Reworking an antibody against nucleoid-associated protein COB76_02835

The target is the bacterial nucleoid-associated protein COB76_02835, or possibly one domain of it: MDMAKMMQQAKVMQDKMQAMQAELANVEVTGQSGGGMVSVTMTCKGDMKNVTIAPEVMDPTDPDMVGDLVVAACNDAKSKADETLSERTKEMMSSMGLPSDIQLPM

The starting antibody Fv, numbered sequentially along each chain, is: VH: QVQLQETGGGLVQPGASMKLSCKASGFTSTDEFPYWVRQRPGQGLEWVAWIQTVLDSTDYNDKVKGRATITRDTSSNTAYLQMSSLTSEDTAVYYCARYYLDDTYWGQGTTVTVSS VL: DIVLTQTPLTLPVSPGQRATISCRASQSLLFLGVNLLQWYQQKPGQPPKLLVYWASKLASGVPARFSGSGSGTDFTLTIHPVEPEDFATYFCQQFDPGTITFGGGTKLEIK

Structure prediction before any mutation:
């Protein structure tokens, strides 16, 4: 494989990664805690879009409970966002005939 | 369930052309990596061609380069192998395969016999 | 071009014994930390069946008696214990971005 072809493949790979990242900026995931009583929506890029909190968990005598549930819902949403990015990355590697878990030097 | 089905095999005369089809079903993505492998009677496995679906780039075994063309049709989820100037050396079972997420899926094969 | 050389060409074993099949590549198959080598089983009249991918990872549904090892240019498929259904031909395959090559095969035969 000559050097020019290797450089072109690297550029195409970078362009495809950038396009995937741009698409993921608009894909939303939802994390939940408390059996769904707290729900957080964010993009796969990590931009928070919405938090909903059921009235049943809004107890002014125990504000730490609500905070804990929001943290849990955010972490759940982040986990789903990370999983979505991982899956899309593996599919891109697969379409180029590469191992799904390969680490590109970029 | 993932299934691959080859069609287009049969008896052909030397110097003729053939076109094999591989229809896929059960995949949730069009980002598979199609390729063809053949096996001559009593012999081992020999790759024939692949197509990289993201870039539509192709490559071929040296034995078929210049007379083989691999293509795909995403709307029908079908890959094709077209070969010309067939000789008895091309007599084989032709398998289609698809690589996806570290797995490889195979069809049952279609037999091409090139007889004089 | 990468050449894969399998040894032995024919391997007689009895059920319950260990079978060891070697595949040697003319060039290193290590690409960005991954060995681009697979092992296939093939029985007459059937398509190849993937056993091991990326040198050492078992494909879904493959019994634990199969294992792959090796790195770079030297790879091994081990079957222990050999079962009656394991008598078949085994191929190694390199699968890198530029080429696909198969070894010549090893026929596992009942002794």
């Amino acid at each position: 494989m000559d050097m020019a072809k290797m450089m072109q493949q690297a550029k195409v790979m970078q362009d495809k990664m950038q396009a995937m990242q741009a698409e993921l900026a608009n894909v939303e995931v939802t994390g939940q805690s408390g059996g769904g009583m707290v729900s957080v929506t964010m993009t796969c890029k990590g931009d928070m879009k919405n938090v909903t909190i059921a009235p049943e968990v809004m107890d002014p005598t125990d504000p730490d409970m609500v905070g804990d549930l929001v943290v849990a819902a955010c972490n759940d949403a982040k986990s789903k966002a990370d999983e979505t990015l991982s899956e899309r990355t593996k599919e891109m590697m697969s379409s180029m005939g590469l191992p799904s878990d390969i680490q590109l030097p970029m | 369930q993932v299934q691959l089905q080859e069609t287009g095999g049969g008896l052909v005369q030397p110097g003729a052309s053939m076109k094999l089809s591989c229809k896929a079903s059960g995949f949730t993505s069009t980002d598979e990596f199609p390729y063809w492998v053949r096996q001559r009677p009593g012999q081992g496995l020999e790759w024939v061609a692949w197509i990289q679906t993201v870039l539509d780039s192709t490559d071929y075994n040296d034995k078929v380069k210049g007379r083989a063309t691999i293509t795909r049709d995403t709307s029908s989820n079908t890959a094709y192998l077209q070969m010309s100037s067939l000789t008895s050396e091309d007599t084989a079972v032709y398998y289609c395969a698809r690589y996806y997420l570290d797995d490889t899926y195979w069809g049952q094969g279609t037999t091409v016999t090139v007889s004089s | 071009d990468i050449v894969l050389t399998q040894t032995p060409l024919t391997l007689p074993v009895s059920p319950g014994q260990r079978a060891t099949i070697s595949c040697r590549a003319s060039q290193s198959l290590l690409f960005l930390g991954v060995n681009l080598l697979q092992w296939y089983q093939q029985k007459p009249g059937q398509p190849p069946k993937l056993l091991v991918y990326w040198a050492s990872k078992l494909a879904s549904g493959v019994p634990a008696r199969f294992s792959g090892s090796g790195s770079g240019t030297d790879f091994t498929l081990t079957i222990h214990p050999v079962e009656p259904e394991d008598f078949a031909t085994y191929f190694c395959q390199q699968f890198d971005p530029g080429t696909i090559t198969f070894g010549g095969g090893t026929k596992l035969e009942i002794k």

Every structure and outcome here is computed, so each statement about binding is a prediction from a modeled interface rather than a measurement.

We begin with light-chain L32->G, in CDR-L1, and predicted binding stays about the same. The leucine packs against the target's I102 and P105. Glycine gives that up but forms a backbone hydrogen bond with the target's Q103, which may offset the loss. The starting design remains our reference, the best so far, on which each new trial is built.

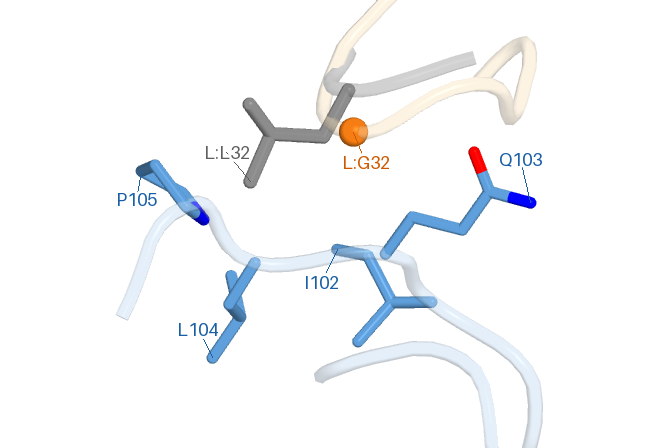
Light-chain L32->G near the target's I102, Q103 and P105, with the old side chain in gray, the new one in orange and target residues in blue. Dashes in these pictures mark polar contacts in a single prediction; a bond that most other predictions lack is treated as absent in the text.

The second trial combines heavy-chain V54->M and L101->Q with light-chain L36->M, and it is predicted to weaken binding. The antibody settles into a different pose. Heavy-chain 54 moves from the target's S95 to V12, heavy-chain 101 leaves K90 and S94 for the backbone of M3 and A4, and light-chain 36 trades P99 for M6 and M7. We cannot assign the loss to any one change, and we keep none.

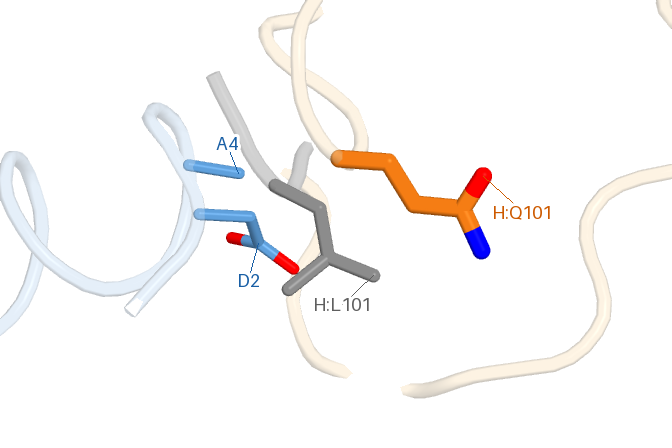
Heavy-chain L101->Q near the target's D2 and A4, with the old binder laid onto the new pose.

Now take light-chain F31->Y, which leaves predicted affinity essentially level. The phenylalanine, in CDR-L1, packs on the target's L98 and I102, while tyrosine keeps only I102. An aromatic ring with an added hydroxyl seems tolerable here, but the reference stays as it is.

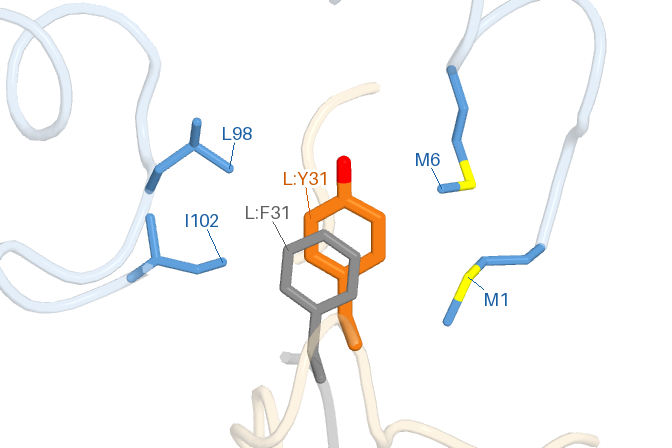
Light-chain F31->Y with the target's M1, M6, L98 and I102.

Heavy-chain Y100->N, in CDR-H3, gives a predicted loss. The tyrosine only grazes the target's E91 and S94, yet with asparagine the model finds no reliable pose. Such faint contact does not explain the result, though the ring may help shape the loop. We keep the tyrosine.

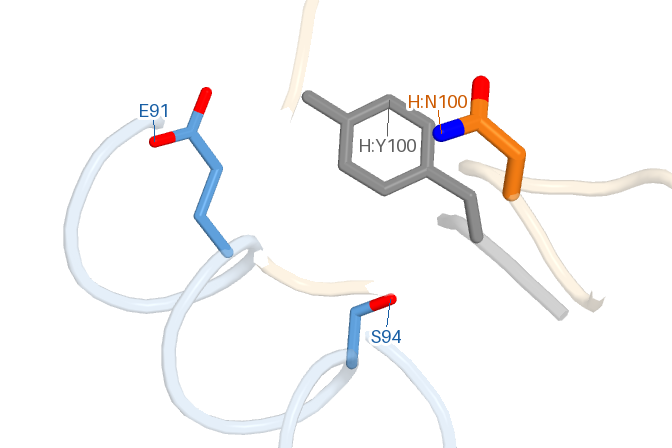
Heavy-chain Y100->N near the target's E91 and S94, with the variant laid onto the reference pose.

With light-chain W54->F, the antibody is predicted to bind worse. This CDR-L2 tryptophan lies against the target's P99, and the variant cannot be placed with confidence. Proline packs well on aromatic faces, and the smaller phenylalanine ring may offer too little surface. Tryptophan stays.

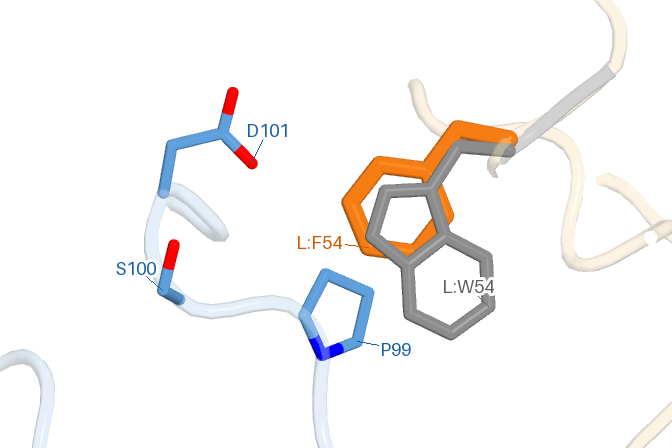
Light-chain W54->F beside the target's P99, S100 and D101, with the variant laid onto the reference pose.

Next comes heavy-chain D31->S, in CDR-H1, which is predicted to strengthen binding. The aspartate puts a negative charge close to the target's E91. Serine instead hydrogen bonds to that glutamate and packs against it, while its backbone bonds to the target's S94 and S95. Heavy-chain S29 and Y100 also gain contact with E91. Removing the repulsion probably lets the loops close in on this helix. This design becomes the reference.

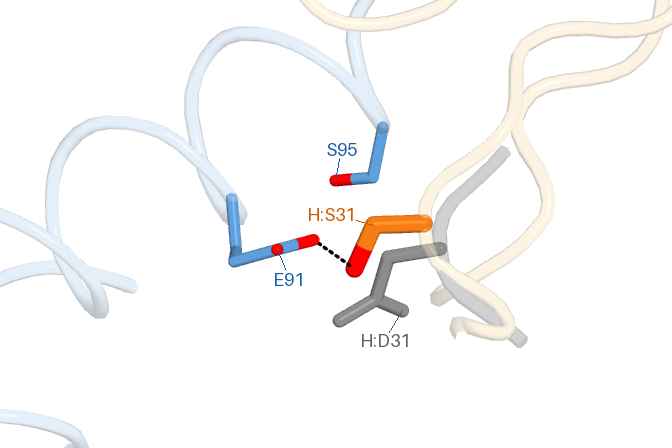
Heavy-chain D31->S with the target's E91 and S95.

For light-chain D96->G, in CDR-L3, predicted affinity rises. The aspartate has no steady contact with the target, and glycine merely brushes the target's G97, so the contacts say little about why. Perhaps it helps to shed an unpaired charge or to give the backbone more freedom. We carry the glycine forward.

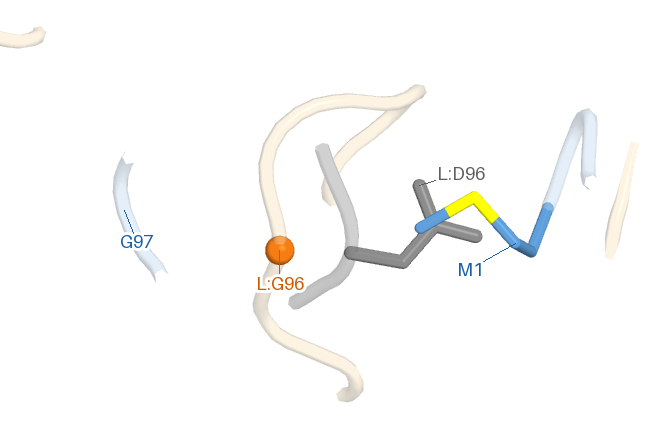
Light-chain D96->G with the target's M1 and G97.

Heavy-chain F33->L and L55->N, together with light-chain K57->N, are predicted to boost binding. Locally, each gives something up. Heavy-chain 33 keeps the target's M96 but loses G97. Heavy-chain 55 goes from packing on V12, K16 and M96 to scarcely reaching V12, and light-chain 57 loses its salt bridge with the target's D101.

However, heavy-chain T53 and V54 now make backbone hydrogen bonds with the target's S95, and T53 packs on it too. Smaller neighbors may let CDR-H2 sit closer to the helix, although no single change can take the credit. All three enter the reference.

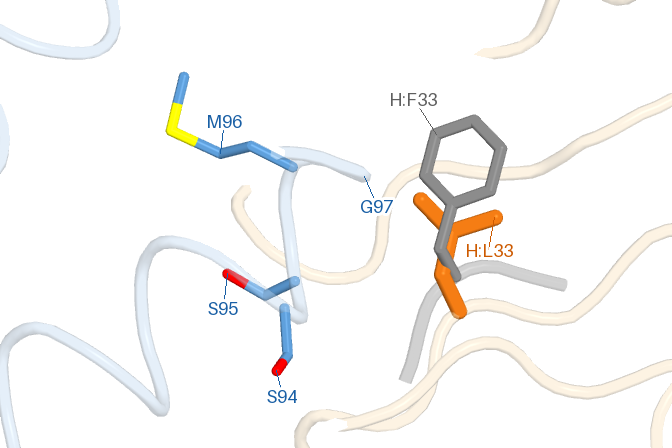
Heavy-chain F33->L with the target's S94, S95, M96 and G97.

We turn to heavy-chain V54->R, and predicted affinity falls sharply. In the reference, valine packs among the target's K16, S95 and M96 while its backbone bonds to S95. With arginine, no dependable pose emerges. A long, positive side chain plausibly crowds this spot and repels K16, so valine stays.

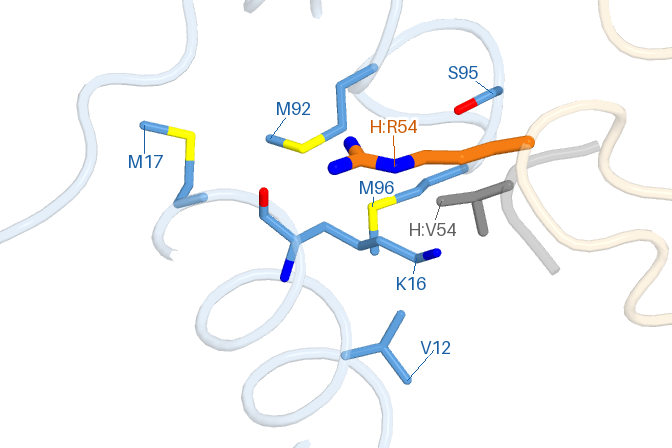
Heavy-chain V54->R near the target's K16, S95 and M96, with the variant laid onto the reference pose.

The tenth trial makes heavy-chain S29->R, S31->R and L33->M, and it is predicted to diminish binding. Heavy-chain R29 turns a hydrogen bond with the target's E91 into a salt bridge. But heavy-chain R31 loses the serine's hydrogen bond to E91, although it packs on E91 and S95 and keeps the backbone bond. Heavy-chain 33 shifts from the target's M96 to G97, and heavy-chain T53 stops packing on S95. Here a new salt bridge apparently fails to pay for a disturbed fit, and the reference holds.

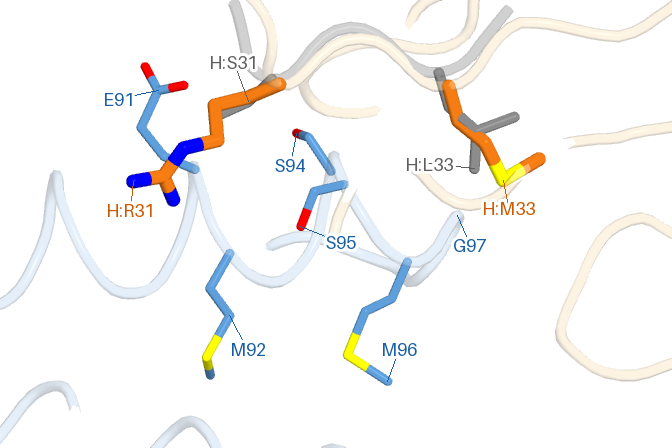
Heavy-chain S31->R and L33->M with the target's E91, S95, M96 and G97.

Light-chain P97->K brings a large predicted loss. The CDR-L3 proline packs on the target's M1 and Q9, whereas the lysine, in a different pose, only skims Q14. Proline restricts the backbone, so replacing it with a flexible, charged residue may cost loop shape as well as packing. The proline is retained.

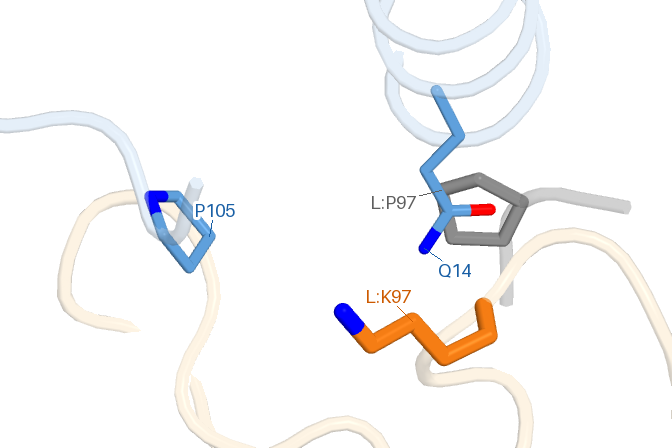
Light-chain P97->K with the target's Q14 and P105, the old binder laid onto the new pose.

When we combine heavy-chain T53->Y and Y99->I with light-chain L32->D, the design is predicted to bind far worse. Its placement becomes uncertain. In the reference, heavy-chain T53 holds the target's S95, and heavy-chain Y99 lies along S94, G97 and L98, hydrogen bonding to the L98 backbone. Light-chain L32 packs on the target's M13 and I102. Added bulk, a lost aromatic ring or a charge against hydrophobic residues could each be responsible, and all three changes are dropped.

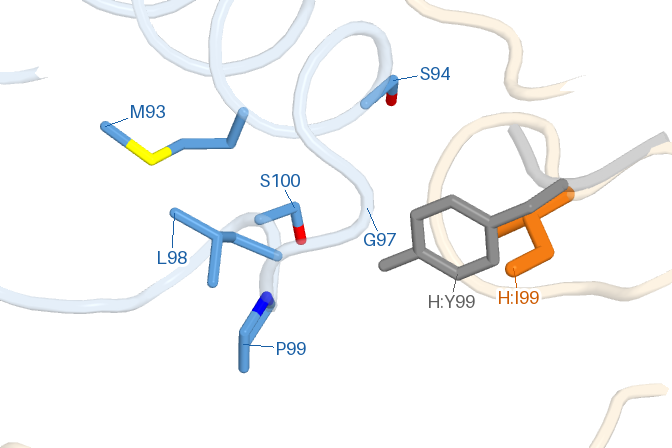
Heavy-chain Y99->I near the target's S94, G97 and L98, with the variant laid onto the reference pose.

Heavy-chain Y100->N returns on the current reference, where it is predicted to weaken binding greatly. By now the tyrosine hydrogen bonds to the target's E91 and packs on E91 and S94. Asparagine again yields no trustworthy pose, and is probably too short to do the same work. The penalty is larger than before, consistent with the tyrosine's larger role, so we leave it in place.

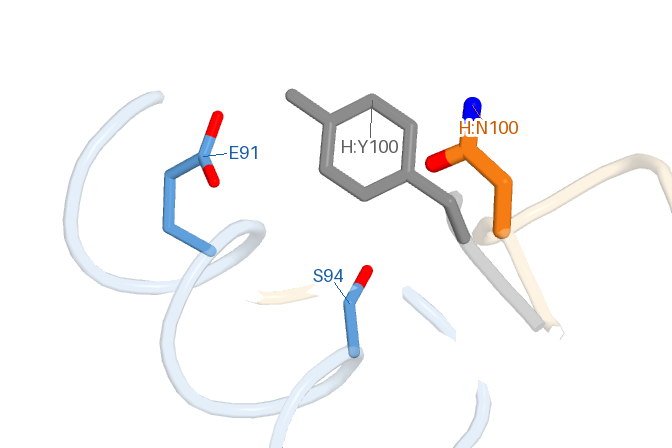
Heavy-chain Y100->N beside the target's E91 and S94, with the variant laid onto the current reference pose.

Light-chain L32->M makes little difference to predicted binding. Methionine packs on the target's M13 and I102, just as leucine does. Taken with the glycine trial, this suggests a fairly forgiving position. The reference keeps leucine.

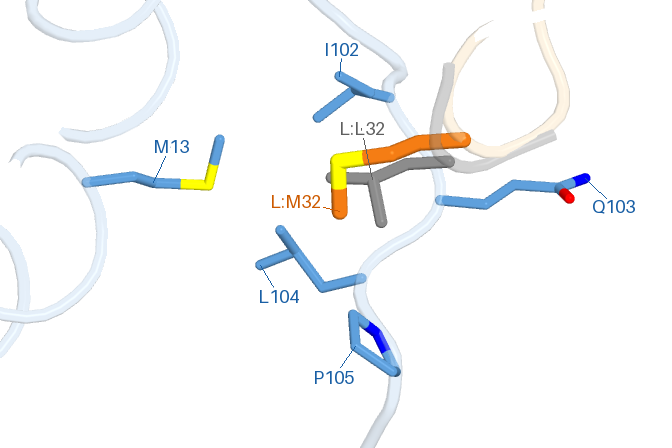
Light-chain L32->M with the target's M13 and I102.

Now consider heavy-chain E32->R, Q52->I and N55->I, for which predicted affinity drops steeply. The model cannot settle on a pose. Heavy-chain E32 and N55 have little or no target contact, but heavy-chain Q52 packs on the target's M96 and hydrogen bonds to its backbone and to Q9. Isoleucine cannot make those side-chain bonds, which makes it a suspect, though the trial does not isolate it. None of these changes is kept.

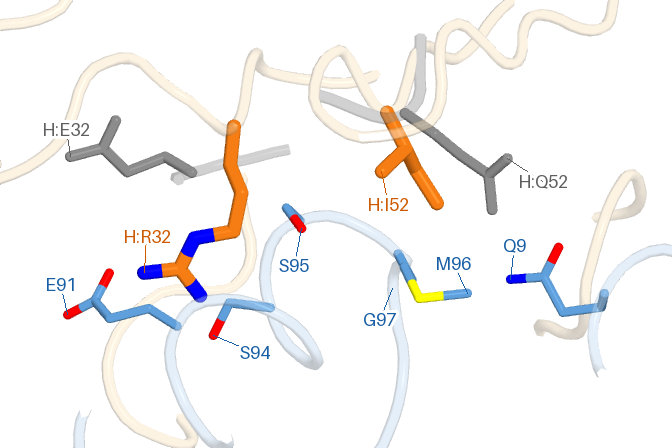
Heavy-chain Q52->I and E32->R near the target's Q9, E91 and M96, with the variant laid onto the reference pose.

Heavy-chain S29->I is predicted to diminish binding severely. The serine hydrogen bonds to the target's E91, and with isoleucine the complex has no convincing arrangement. A branched hydrocarbon offers the carboxylate no partner and may crowd it. Serine remains.

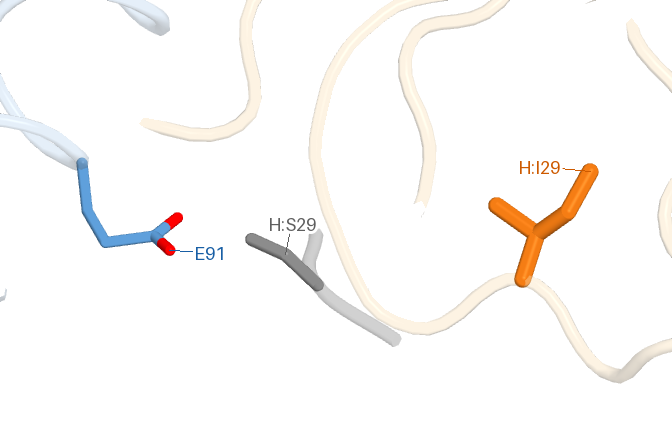
Heavy-chain S29->I beside the target's E91, with the variant laid onto the reference pose.

With light-chain F95->V, we see a large predicted loss. The CDR-L3 phenylalanine rests on the target's G97, and the valine variant is not reliably placed. Glycine leaves its backbone exposed for a flat ring to cover, and valine probably cannot reach it. We keep the ring.

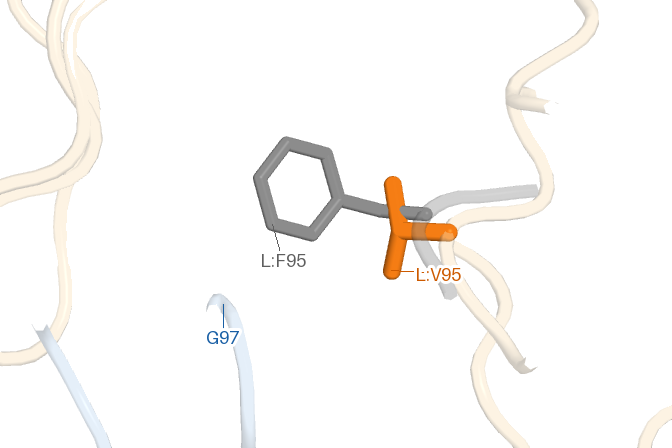
Light-chain F95->V beside the target's G97, with the variant laid onto the reference pose.

Heavy-chain S29->V, joined by light-chain L30->F and F31->L, is predicted to bind much worse. Once more the pose is unresolved. Valine cannot form heavy-chain S29's hydrogen bond to the target's E91, echoing the isoleucine trial. Light-chain L30 hardly meets the target's M6, but light-chain F31 packs among M6, M13, L98 and I102, a patch that leucine may fill less well. The causes cannot be separated, and the reference stands.

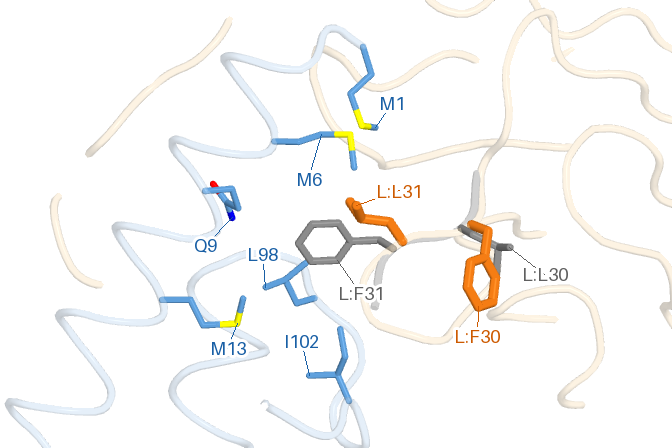
Light-chain F31->L and L30->F near the target's M6, M13, L98 and I102, with the variant laid onto the reference pose.

The best design overall is therefore the one from the eighth trial, carrying heavy-chain D31->S, F33->L and L55->N, and light-chain K57->N and D96->G. It is predicted to bind far better than the start, with moderate confidence in the modeled interface.

Its sequence is: VH: QVQLQETGGGLVQPGASMKLSCKASGFTSTSELPYWVRQRPGQGLEWVAWIQTVNDSTDYNDKVKGRATITRDTSSNTAYLQMSSLTSEDTAVYYCARYYLDDTYWGQGTTVTVSS VL: DIVLTQTPLTLPVSPGQRATISCRASQSLLFLGVNLLQWYQQKPGQPPKLLVYWASNLASGVPARFSGSGSGTDFTLTIHPVEPEDFATYFCQQFGPGTITFGGGTKLEIK

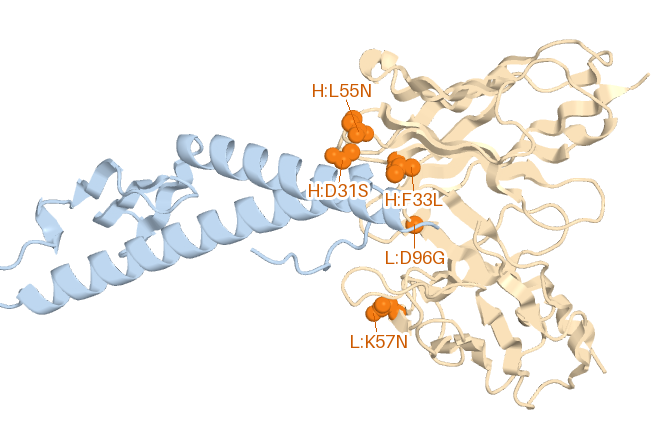
The whole final complex, with the target in pale blue, the binder in pale orange and side chains that differ from the start as orange spheres.

So what does this target want from a binder? The predictions favor a close fit along its helix from K90 to M96 and the loop that follows. Around the target's E91, they favor neutral hydrogen-bond donors: serines at heavy-chain 29 and 31 and tyrosine at heavy-chain 100. Near its S95 and M96, they favor compact valine at heavy-chain 54, with the CDR-H2 backbone close enough to hydrogen bond. Along the loop, they favor broad aromatic faces, light-chain F95 on the target's G97 and light-chain W54 on its P99. In CDR-L3, they favor glycine at light-chain 96 and proline at 97.

Heavy-chain Q52, Y99 and L101 also carry the modeled interface, though they were changed only in groups. Light-chain 31 accepts either phenylalanine or tyrosine, and light-chain 32 has room for variation. The predictions argue against a negative charge or a hydrophobic branch facing the target's E91, long positive side chains at heavy-chain 54 or light-chain 97, and shrinking the rings that meet the target's E91, G97 and P99.